The target is a PilZ domain protein from Desulfuromonadia, possibly just one domain of the full protein. Its binding site is a patch of β-strands with flanking loops, and the binder is a helical miniprotein of 80 residues. All structures here are computed, and every effect on binding is a judgment drawn from a predicted interface, with nothing measured.

Target sequence: MEGRKSKRLSVEVGCWLVEMDGATCLYTFDLSDEGVAVITEDPLPVGRSVILQFFTPRSASAVTLKAQVVWSRLEPEGAMGLRFVEMDVRGRETLREFMRLLLEQRQRERPVR

Starting binder: NEIEEYVDEIEEEVIKNPGKVDVSSPEKMAELRKEAREIAEGVAKGELDLLRMGRFLISLGNRKLFNKVQKIFFRFIKSQ

Predicted structure:
Amino acid sequence: MEGRKSKRLSVEVGCWLVEMDGATCLYTFDLSDEGVAVITEDPLPVGRSVILQFFTPRSASAVTLKAQVVWSRLEPEGAMGLRFVEMDVRGRETLREFMRLLLEQRQRERPVR
Amino acid sequence: NEIEEYVDEIEEEVIKNPGKVDVSSPEKMAELRKEAREIAEGVAKGELDLLRMGRFLISLGNRKLFNKVQKIFFRFIKSQ
């Protein structure tokens, strides 16, 4: 049941936004099995599809997902939200495993403000 | 020398705002400098390792520090 595992992930999850001509590392502030919200000074227009690569400080490899921008804003600070798209069964399992390990790591570590 | 200047700049930012880095530990600061140096050395050889760079950035544990250090890395990348 997803309800008891819906903790907010406010730090320690990084995300590379990968485009044809470059990459930008973004700070995530809301991650779920359906989507992600990130802080960025240059949010993309709604409808844009991108490749995201998620990682933690201890990740051996990145989790790569395709996503589509569903909202963006410039205030109070630049941000955008994306939904994951074109996920097959393996992609969903990989994301669920990533989130499970991340929650386990947070339970073993004290939050630092 | 050029790589060391970027490593020194990164260290200065960490000391100003440590985030999760234990700046009172000489061992932890040496590890931080070594990792930053190895990332920069890879960039200089044309071997940009995004996963390694991203892990370094997020491990700092502070969003403002993350942004500042990323700008330093990308300034170095552009200079190569």
């Amino acid at each position: 049941m997803e309800g008891r595992k819906s903790k907010r992930l406010s730090v320690e999850v990084g995300c590379w936004l990968v485009e044809m001509d470059g990459a930008t590392c973004l700070y995530t502030f809301d991650l779920s099995d359906e989507g992600v919200a990130v802080i960025t000074e240059d949010p993309l227009p709604v409808g844009r599809s991108v490749i995201l690569q998620f990682f933690t400080p201890r990740s051996a490899s990145a989790v790569t997902l395709k996503a589509q921008v569903v909202w963006s804003r410039l205030e109070p600070e630049g941000a955008m939200g994306l939904r994951f798209v074109e996920m097959d069964v393996r992609g969903r399992e990989t994301l669920r495993e990533f989130m499970r390990l991340l929650l386990e790591q947070r339970q073993r570590e004290r939050p630092v403000r | 020398n050029e790589i060391e200047e970027y490593v020194d700049e990164i260290e200065e930012e960490v000391i100003k705002n440590p985030g999760k880095v234990d700046v009172s530990s000489p061992e932890k600061m040496a590890e931080l400098r070594k990792e930053a140096r190895e990332i920069a050395e890879g960039v200089a050889k044309g071997e940009l390792d995004l996963l390694r760079m991203g892990r370094f950035l997020i491990s700092l544990g502070n969003r403002k520090l993350f942004n500042k250090v990323q700008k330093i890395f990308f300034r170095f990348i552009k200079s190569q």

The target's strands present Trp16, Cys25, Tyr27 and Phe55, while its loops supply Glu12, Glu77 and the stretch from Thr56 to Ala62. The starting binder meets them mainly with helices 3 and 4. Every mutation is in the binder, and each mutant is compared with the parent sequence, the best design up to that point.

## Mutant 1

I3P + F66I is computed to be strongly favorable and becomes the parent sequence. On helix 4, Phe66 spans target Cys25, Leu26 and Tyr27, whereas the smaller isoleucine reaches only Tyr27. Position 3, on helix 1, has no lasting target contact either way. The contacts do not explain the gain, and neither mutation can be credited alone.

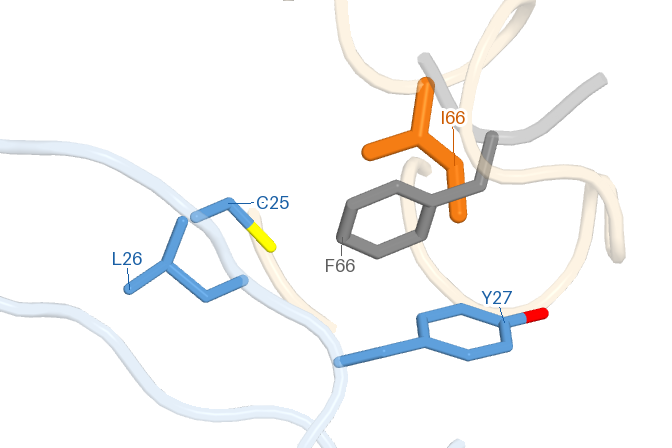
F66I beside Cys25, Leu26 and Tyr27, with the old side chain gray, the new one orange and target residues blue. Each close-up shows one of several predicted models, with close polar atoms joined by dashes; the text goes by what most predictions agree on, which may be fewer bonds.

## Mutant 2

With L50A + L57A, computed binding goes down sharply, and no reliable complex emerges. Both helix 3 leucines rest against target Trp16; Leu50 also makes a backbone hydrogen bond to it, and Leu57 reaches Cys25. Alanines are probably too short to cover the indole ring.

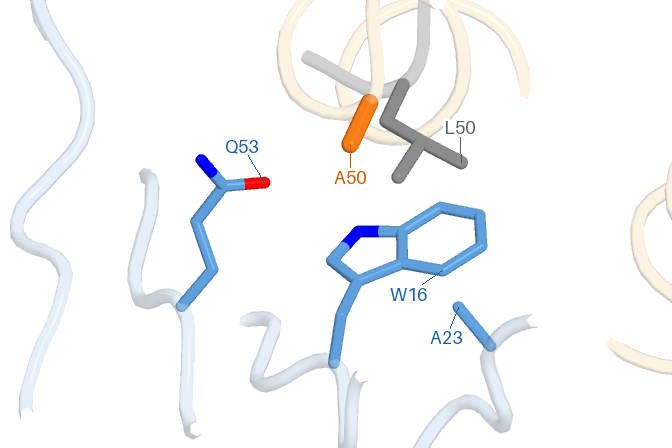
L50A near target Trp16, Ala23 and Gln53.

## Mutant 3

K20I + I58W is predicted to be very damaging. Isoleucine forfeits the salt bridge from the binder's loop residue Lys20 to target Glu12. On helix 3, Trp58 keeps target Tyr27 and Phe55 and gains Val13, but loses Cys25 and Pro57. The missing charge, the ring's bulk or both may be responsible.

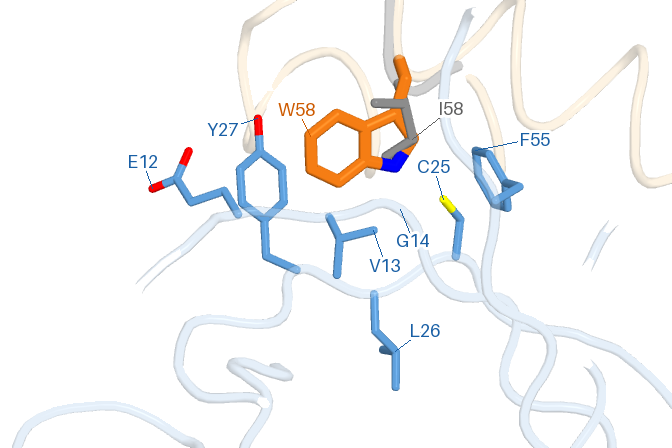
I58W among target Val13, Gly14, Tyr27 and Phe55.

## Mutant 4

Predicted binding is greatly reduced by L32F + L51N + R55K, and the binder's placement becomes uncertain. On helix 3, Leu51 contacts target Phe55 and Ser61, while Arg55 hydrogen-bonds to the backbone of target Pro57 and Ser59. Asparagine is polar and lysine offers fewer hydrogen-bond donors, so either could disturb this loop contact. Leu32, on helix 2, lies outside the interface.

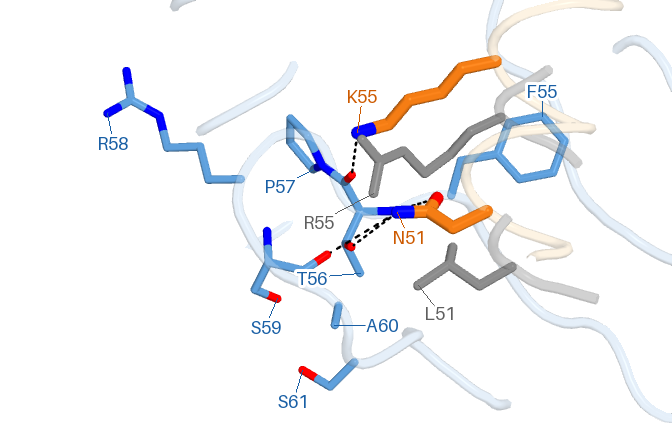
L51N + R55K along target Phe55 to Ser61.

## Mutant 5

G54F + I58L is computed to be highly unfavorable, with no dependable docking. Gly54, on helix 3, just grazes target Trp16, Cys25 and Phe55, which suggests little room for a ring. Leucine also reshapes the binder's broad contact at position 58.

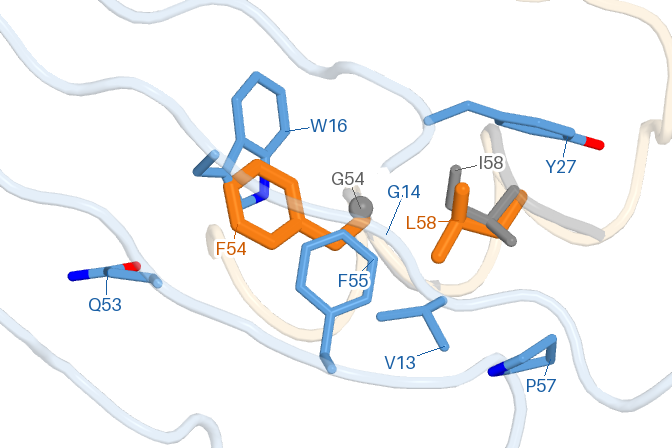
G54F + I58L overlaid on the parent's pose, near target Trp16, Tyr27 and Phe55.

## Mutant 6

Computed binding goes down steeply for G54T + N62D, again without a trustworthy pose. Even threonine may be too large in place of Gly54. However, aspartate also adds charge to the binder loop where Asn62 brushes target Tyr27.

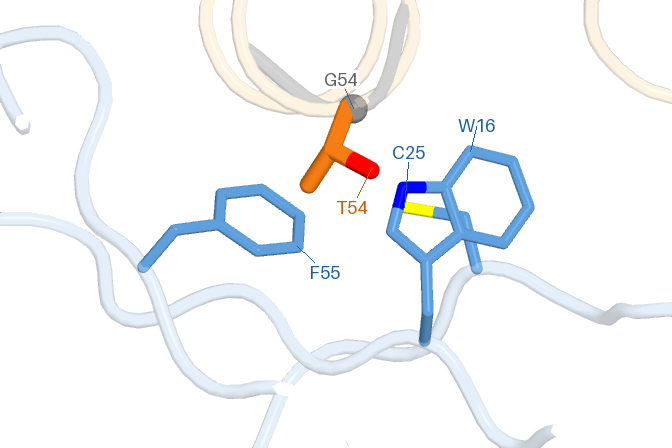
G54T overlaid on the parent's pose, facing target Trp16, Cys25 and Phe55.

## Mutant 7

L51D + I66L is predicted to be severely damaging. Leu66 adds target Cys25 to the Tyr27 contact, but Asp51 only skims target Trp16 and Phe55. Binder Arg55 and Ile58 form new hydrogen bonds yet stop nestling against target Pro57. A carboxylate beside aromatic rings is the likelier problem.

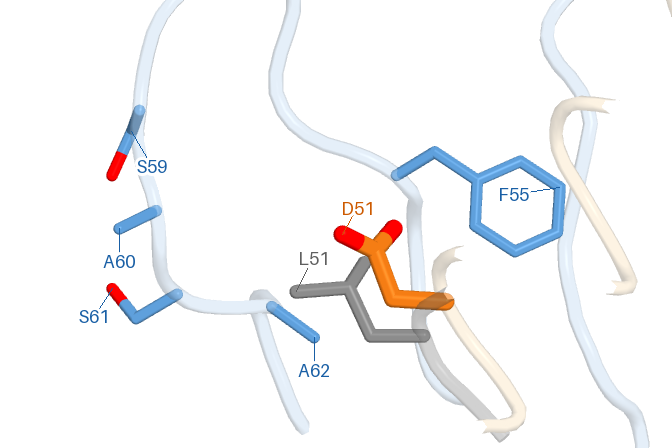
L51D near target Phe55 and Ser61.

## Mutant 8

Predicted binding is reduced with I58L + I66F. Leu58 trades target Gly14 and Cys25 for Val13 and Thr56, and Phe66 regains its original contacts. Meanwhile, binder Leu57 loses target Trp16 and binder Phe74 loses Ala23, suggesting that the helices sit differently.

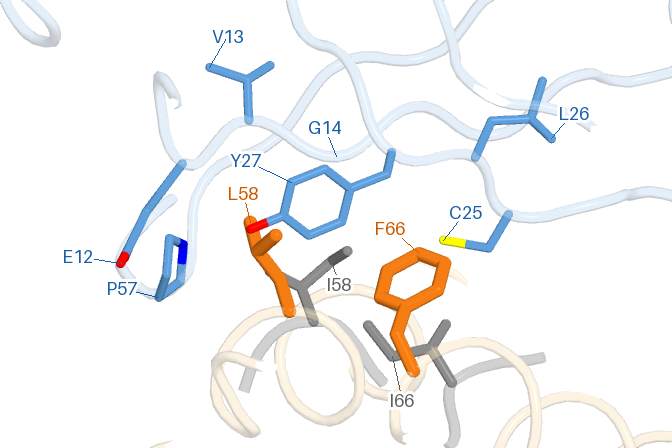
I58L + I66F around target Val13, Cys25, Tyr27 and Pro57.

## Mutant 9

G54D + G61V + I66V is computed to be very unfavorable, leaving the complex poorly defined. Aspartate puts bulk and charge in the tight spot at Gly54. Valine may strain the binder loop at Gly61, which lightly meets target Tyr27, and Val66 shortens another Tyr27 contact.

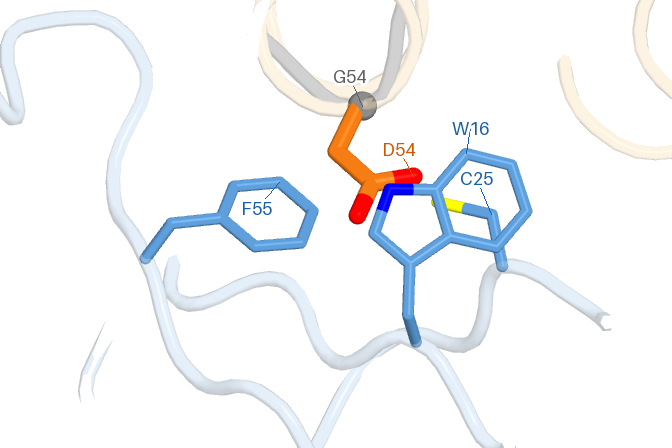
G54D overlaid on the parent's pose, by target Trp16, Cys25 and Phe55.

## Mutant 10

E12K + R55L is predicted to be advantageous and is carried forward. Leu55 replaces arginine's hydrogen bonds with nonpolar contact across target Phe55, Thr56 and Pro57, although neighboring binder residues lose touch with Ser61, Pro57 and Tyr27. Binder position 12, on helix 1, makes no stable contact. The gain could reflect hydrophobic burial or the change in overall charge.

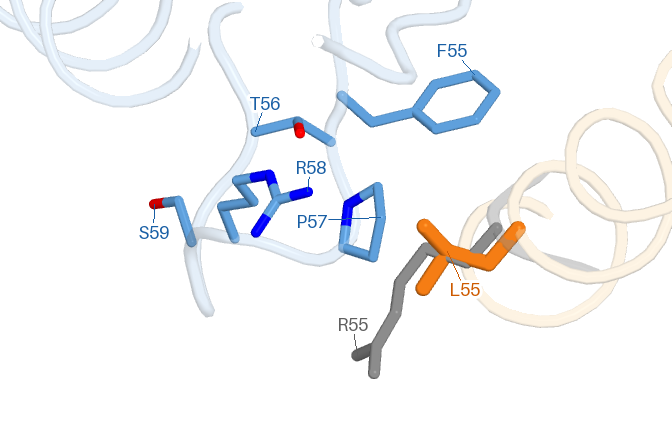
R55L beside target Phe55, Thr56 and Pro57.

## Mutant 11

Under L55A + L57Y, computed binding goes down heavily and the pose is unresolved. Alanine likely uncovers target Phe55 and Pro57, while tyrosine may crowd Leu57's space against target Trp16 and Cys25.

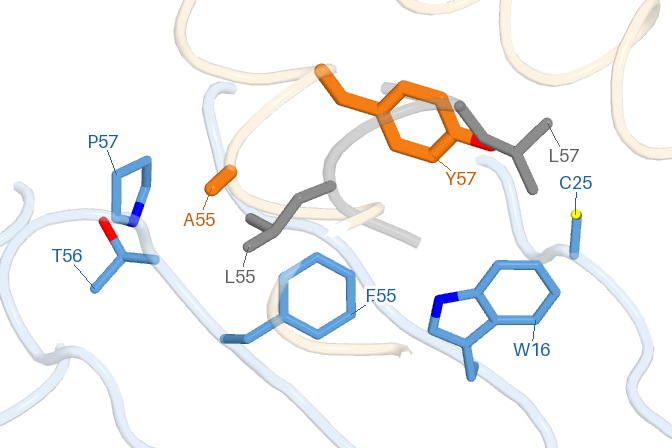
L55A + L57Y near target Trp16, Cys25, Phe55 and Pro57.

## Mutant 12

Predicted binding is much reduced for L51M + S59F + Q70L, with no convincing complex. Leucine cannot make the side-chain hydrogen bond that helix 4's Gln70 presumably offers the target Cys25 backbone. Methionine alters the fit against target Phe55, and a ring replaces binder Ser59 near target Glu12. Any of these could contribute.

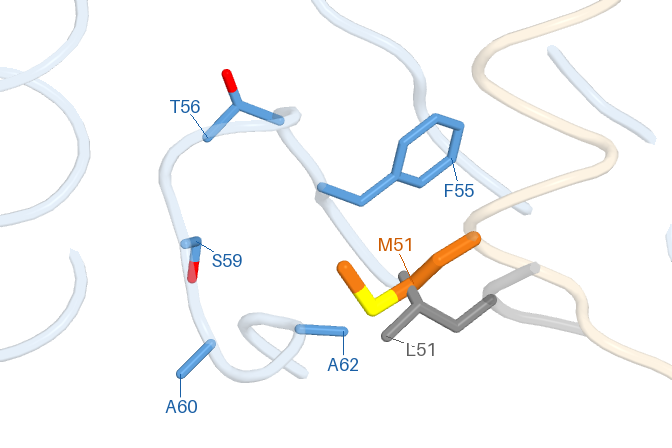
L51M near target Phe55, Ala60 and Ala62.

## Mutant 13

L51Y + L55F is computed to be strongly unfavorable, and the binder finds no settled position. Both leucines lean on target Phe55, so two added rings probably overfill that space despite their largely nonpolar character.

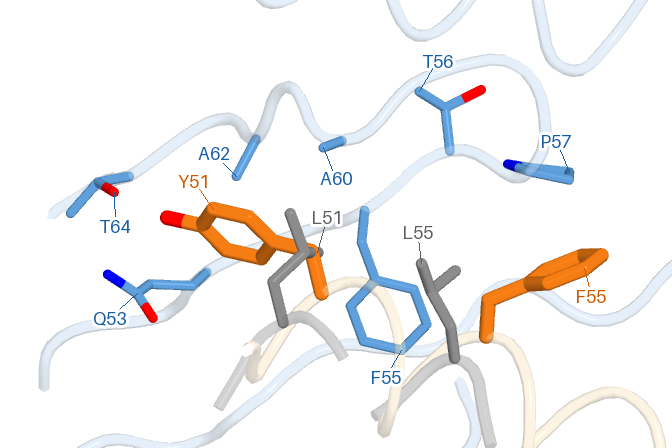
L51Y + L55F around target Phe55, Thr56 and Pro57.

## Mutant 14

L51A + L55I + G61E is predicted to be highly damaging. Ala51 and Ile55 both lose target Phe55, and Glu61 brings a like charge close to target Glu12. Binder Arg63 gains contacts, including a salt bridge to target Glu77, but these apparently cannot compensate.

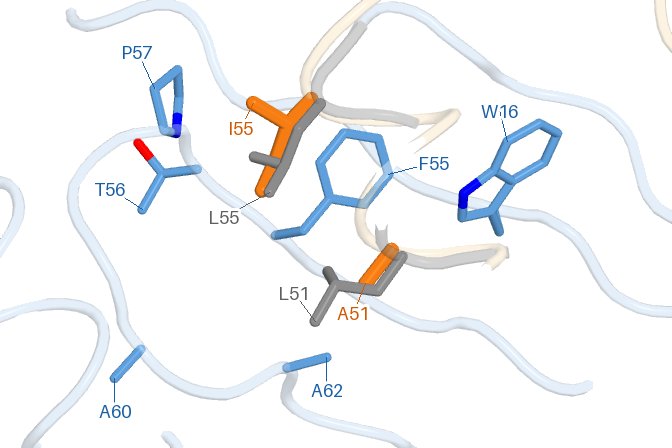
L51A + L55I near target Trp16, Phe55 and Pro57.

## Mutant 15

Computed binding goes down substantially with L50M + L55R + F74M. Met50 keeps leucine's contacts with target Trp16, and Arg55 restores the hydrogen bonds to the target loop. On helix 4, Met74 retains target Trp16 but loses Ala23. These modest changes leave so large a drop unexplained.

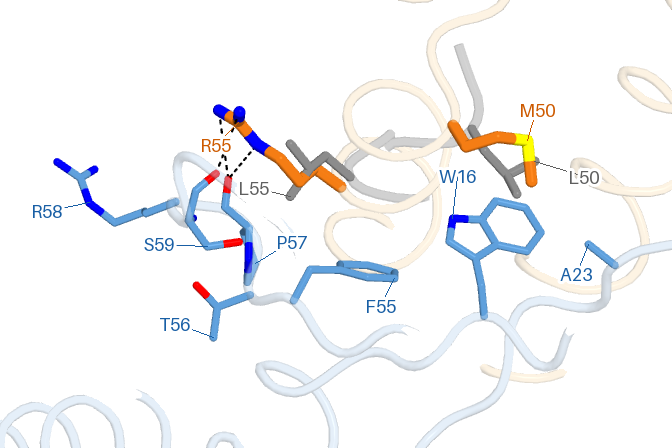
L50M + L55R with target Trp16, Pro57 and Ser59.

## Mutant 16

I66M + Q70V is computed to be very unfavorable. Met66 spreads over target Cys25, Leu26 and Tyr27, and binder Ile58 gains a backbone hydrogen bond to Tyr27. Val70, however, touches target Trp16 and gives up the hydrogen bond to the Cys25 backbone. That may leave a polar group on the strand unpaired.

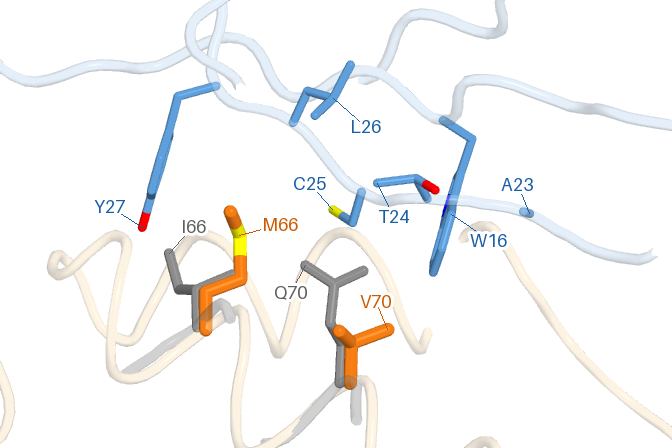
I66M + Q70V along target Trp16, Cys25 and Tyr27.

## Mutant 17

Predicted binding is improved by L55R + I66L + F74M, which becomes the parent sequence. Arg55 again hydrogen-bonds to the backbone of target Pro57 and Ser59, Leu66 covers target Cys25 and Tyr27, and Met74 stays on target Trp16. Binder Ile58 gains a backbone hydrogen bond to Tyr27. Mutant 15 shares Arg55 and Met74, so the contrast points to keeping Leu50, introducing Leu66, or both.

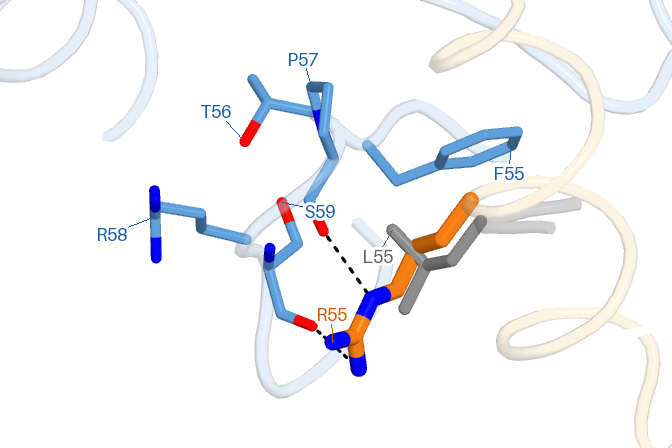
L55R beside target Pro57, Arg58 and Ser59.

## Mutant 18

K20R + K71E is predicted to be tolerated, with essentially no change, and is not adopted. Like lysine, Arg20 hydrogen-bonds to target Ser10 and pairs with target Glu12. Helix 4's Lys71 only brushes target Glu41, so losing that contact probably costs little.

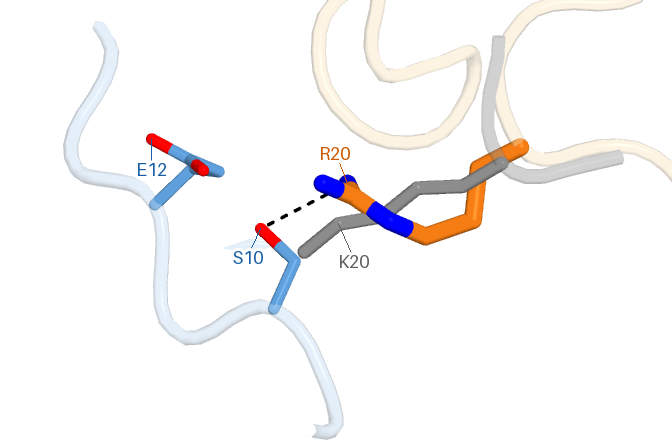
K20R with target Ser10 and Glu12.

## Mutant 19

With L51D + L60K, computed binding goes down sharply. Asp51 hardly reaches target Phe55 and loses Ser61, while binder Arg55 lets go of target Pro57. Lys60, on helix 3, drops leucine's faint contact with target Tyr27. The echo of mutant 7 implicates the aspartate, though it never appears alone.

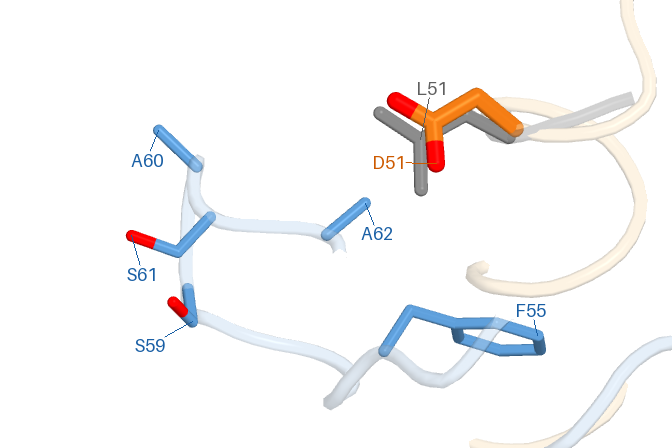
L51D beside target Phe55 and Ser59 to Ala62.

## What the predictions favor

The best design is mutant 17, which differs from the start by I3P + E12K + F66L + F74M. Its predicted binding is greatly improved, and its interface is modeled with confidence.

Final binder: NEPEEYVDEIEKEVIKNPGKVDVSSPEKMAELRKEAREIAEGVAKGELDLLRMGRFLISLGNRKLLNKVQKIFMRFIKSQ

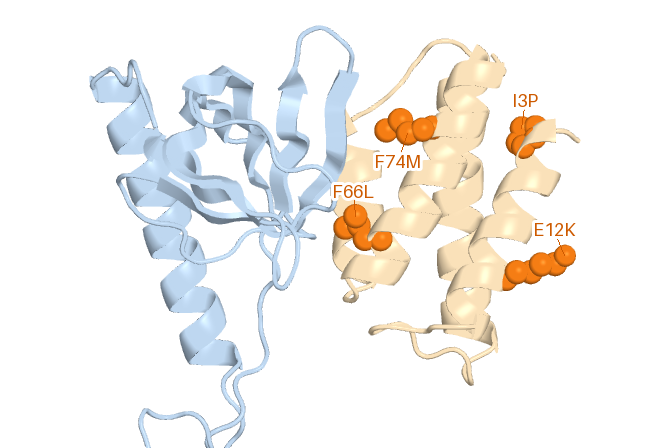
The final complex, with the target pale blue, the binder pale orange and side chains that differ from the start as orange spheres.

Every mutant combines mutations, so preferences at single positions remain inferences. On binder helix 3, the predictions favor Leu50 and Leu57 against target Trp16, Leu51 against target Phe55, and Ile58 between target Tyr27 and Pro57. Gly54 seems to need to stay free of a side chain. Position 55 accepts either arginine, bonding to the target loop's backbone, or leucine, covering its nonpolar face.

On helix 4, the favored designs carry leucine or isoleucine at 66 against target Tyr27, Gln70 bonded to the target Cys25 backbone, and methionine or phenylalanine at 74 on target Trp16. Lysine or arginine at binder position 20 suits target Glu12.

The predictions argue against shrinking the helix 3 leucines or swapping its aliphatic contacts for aromatic rings. They also disfavor acids at binder positions 51, 54 and 61, and a nonpolar replacement for Gln70.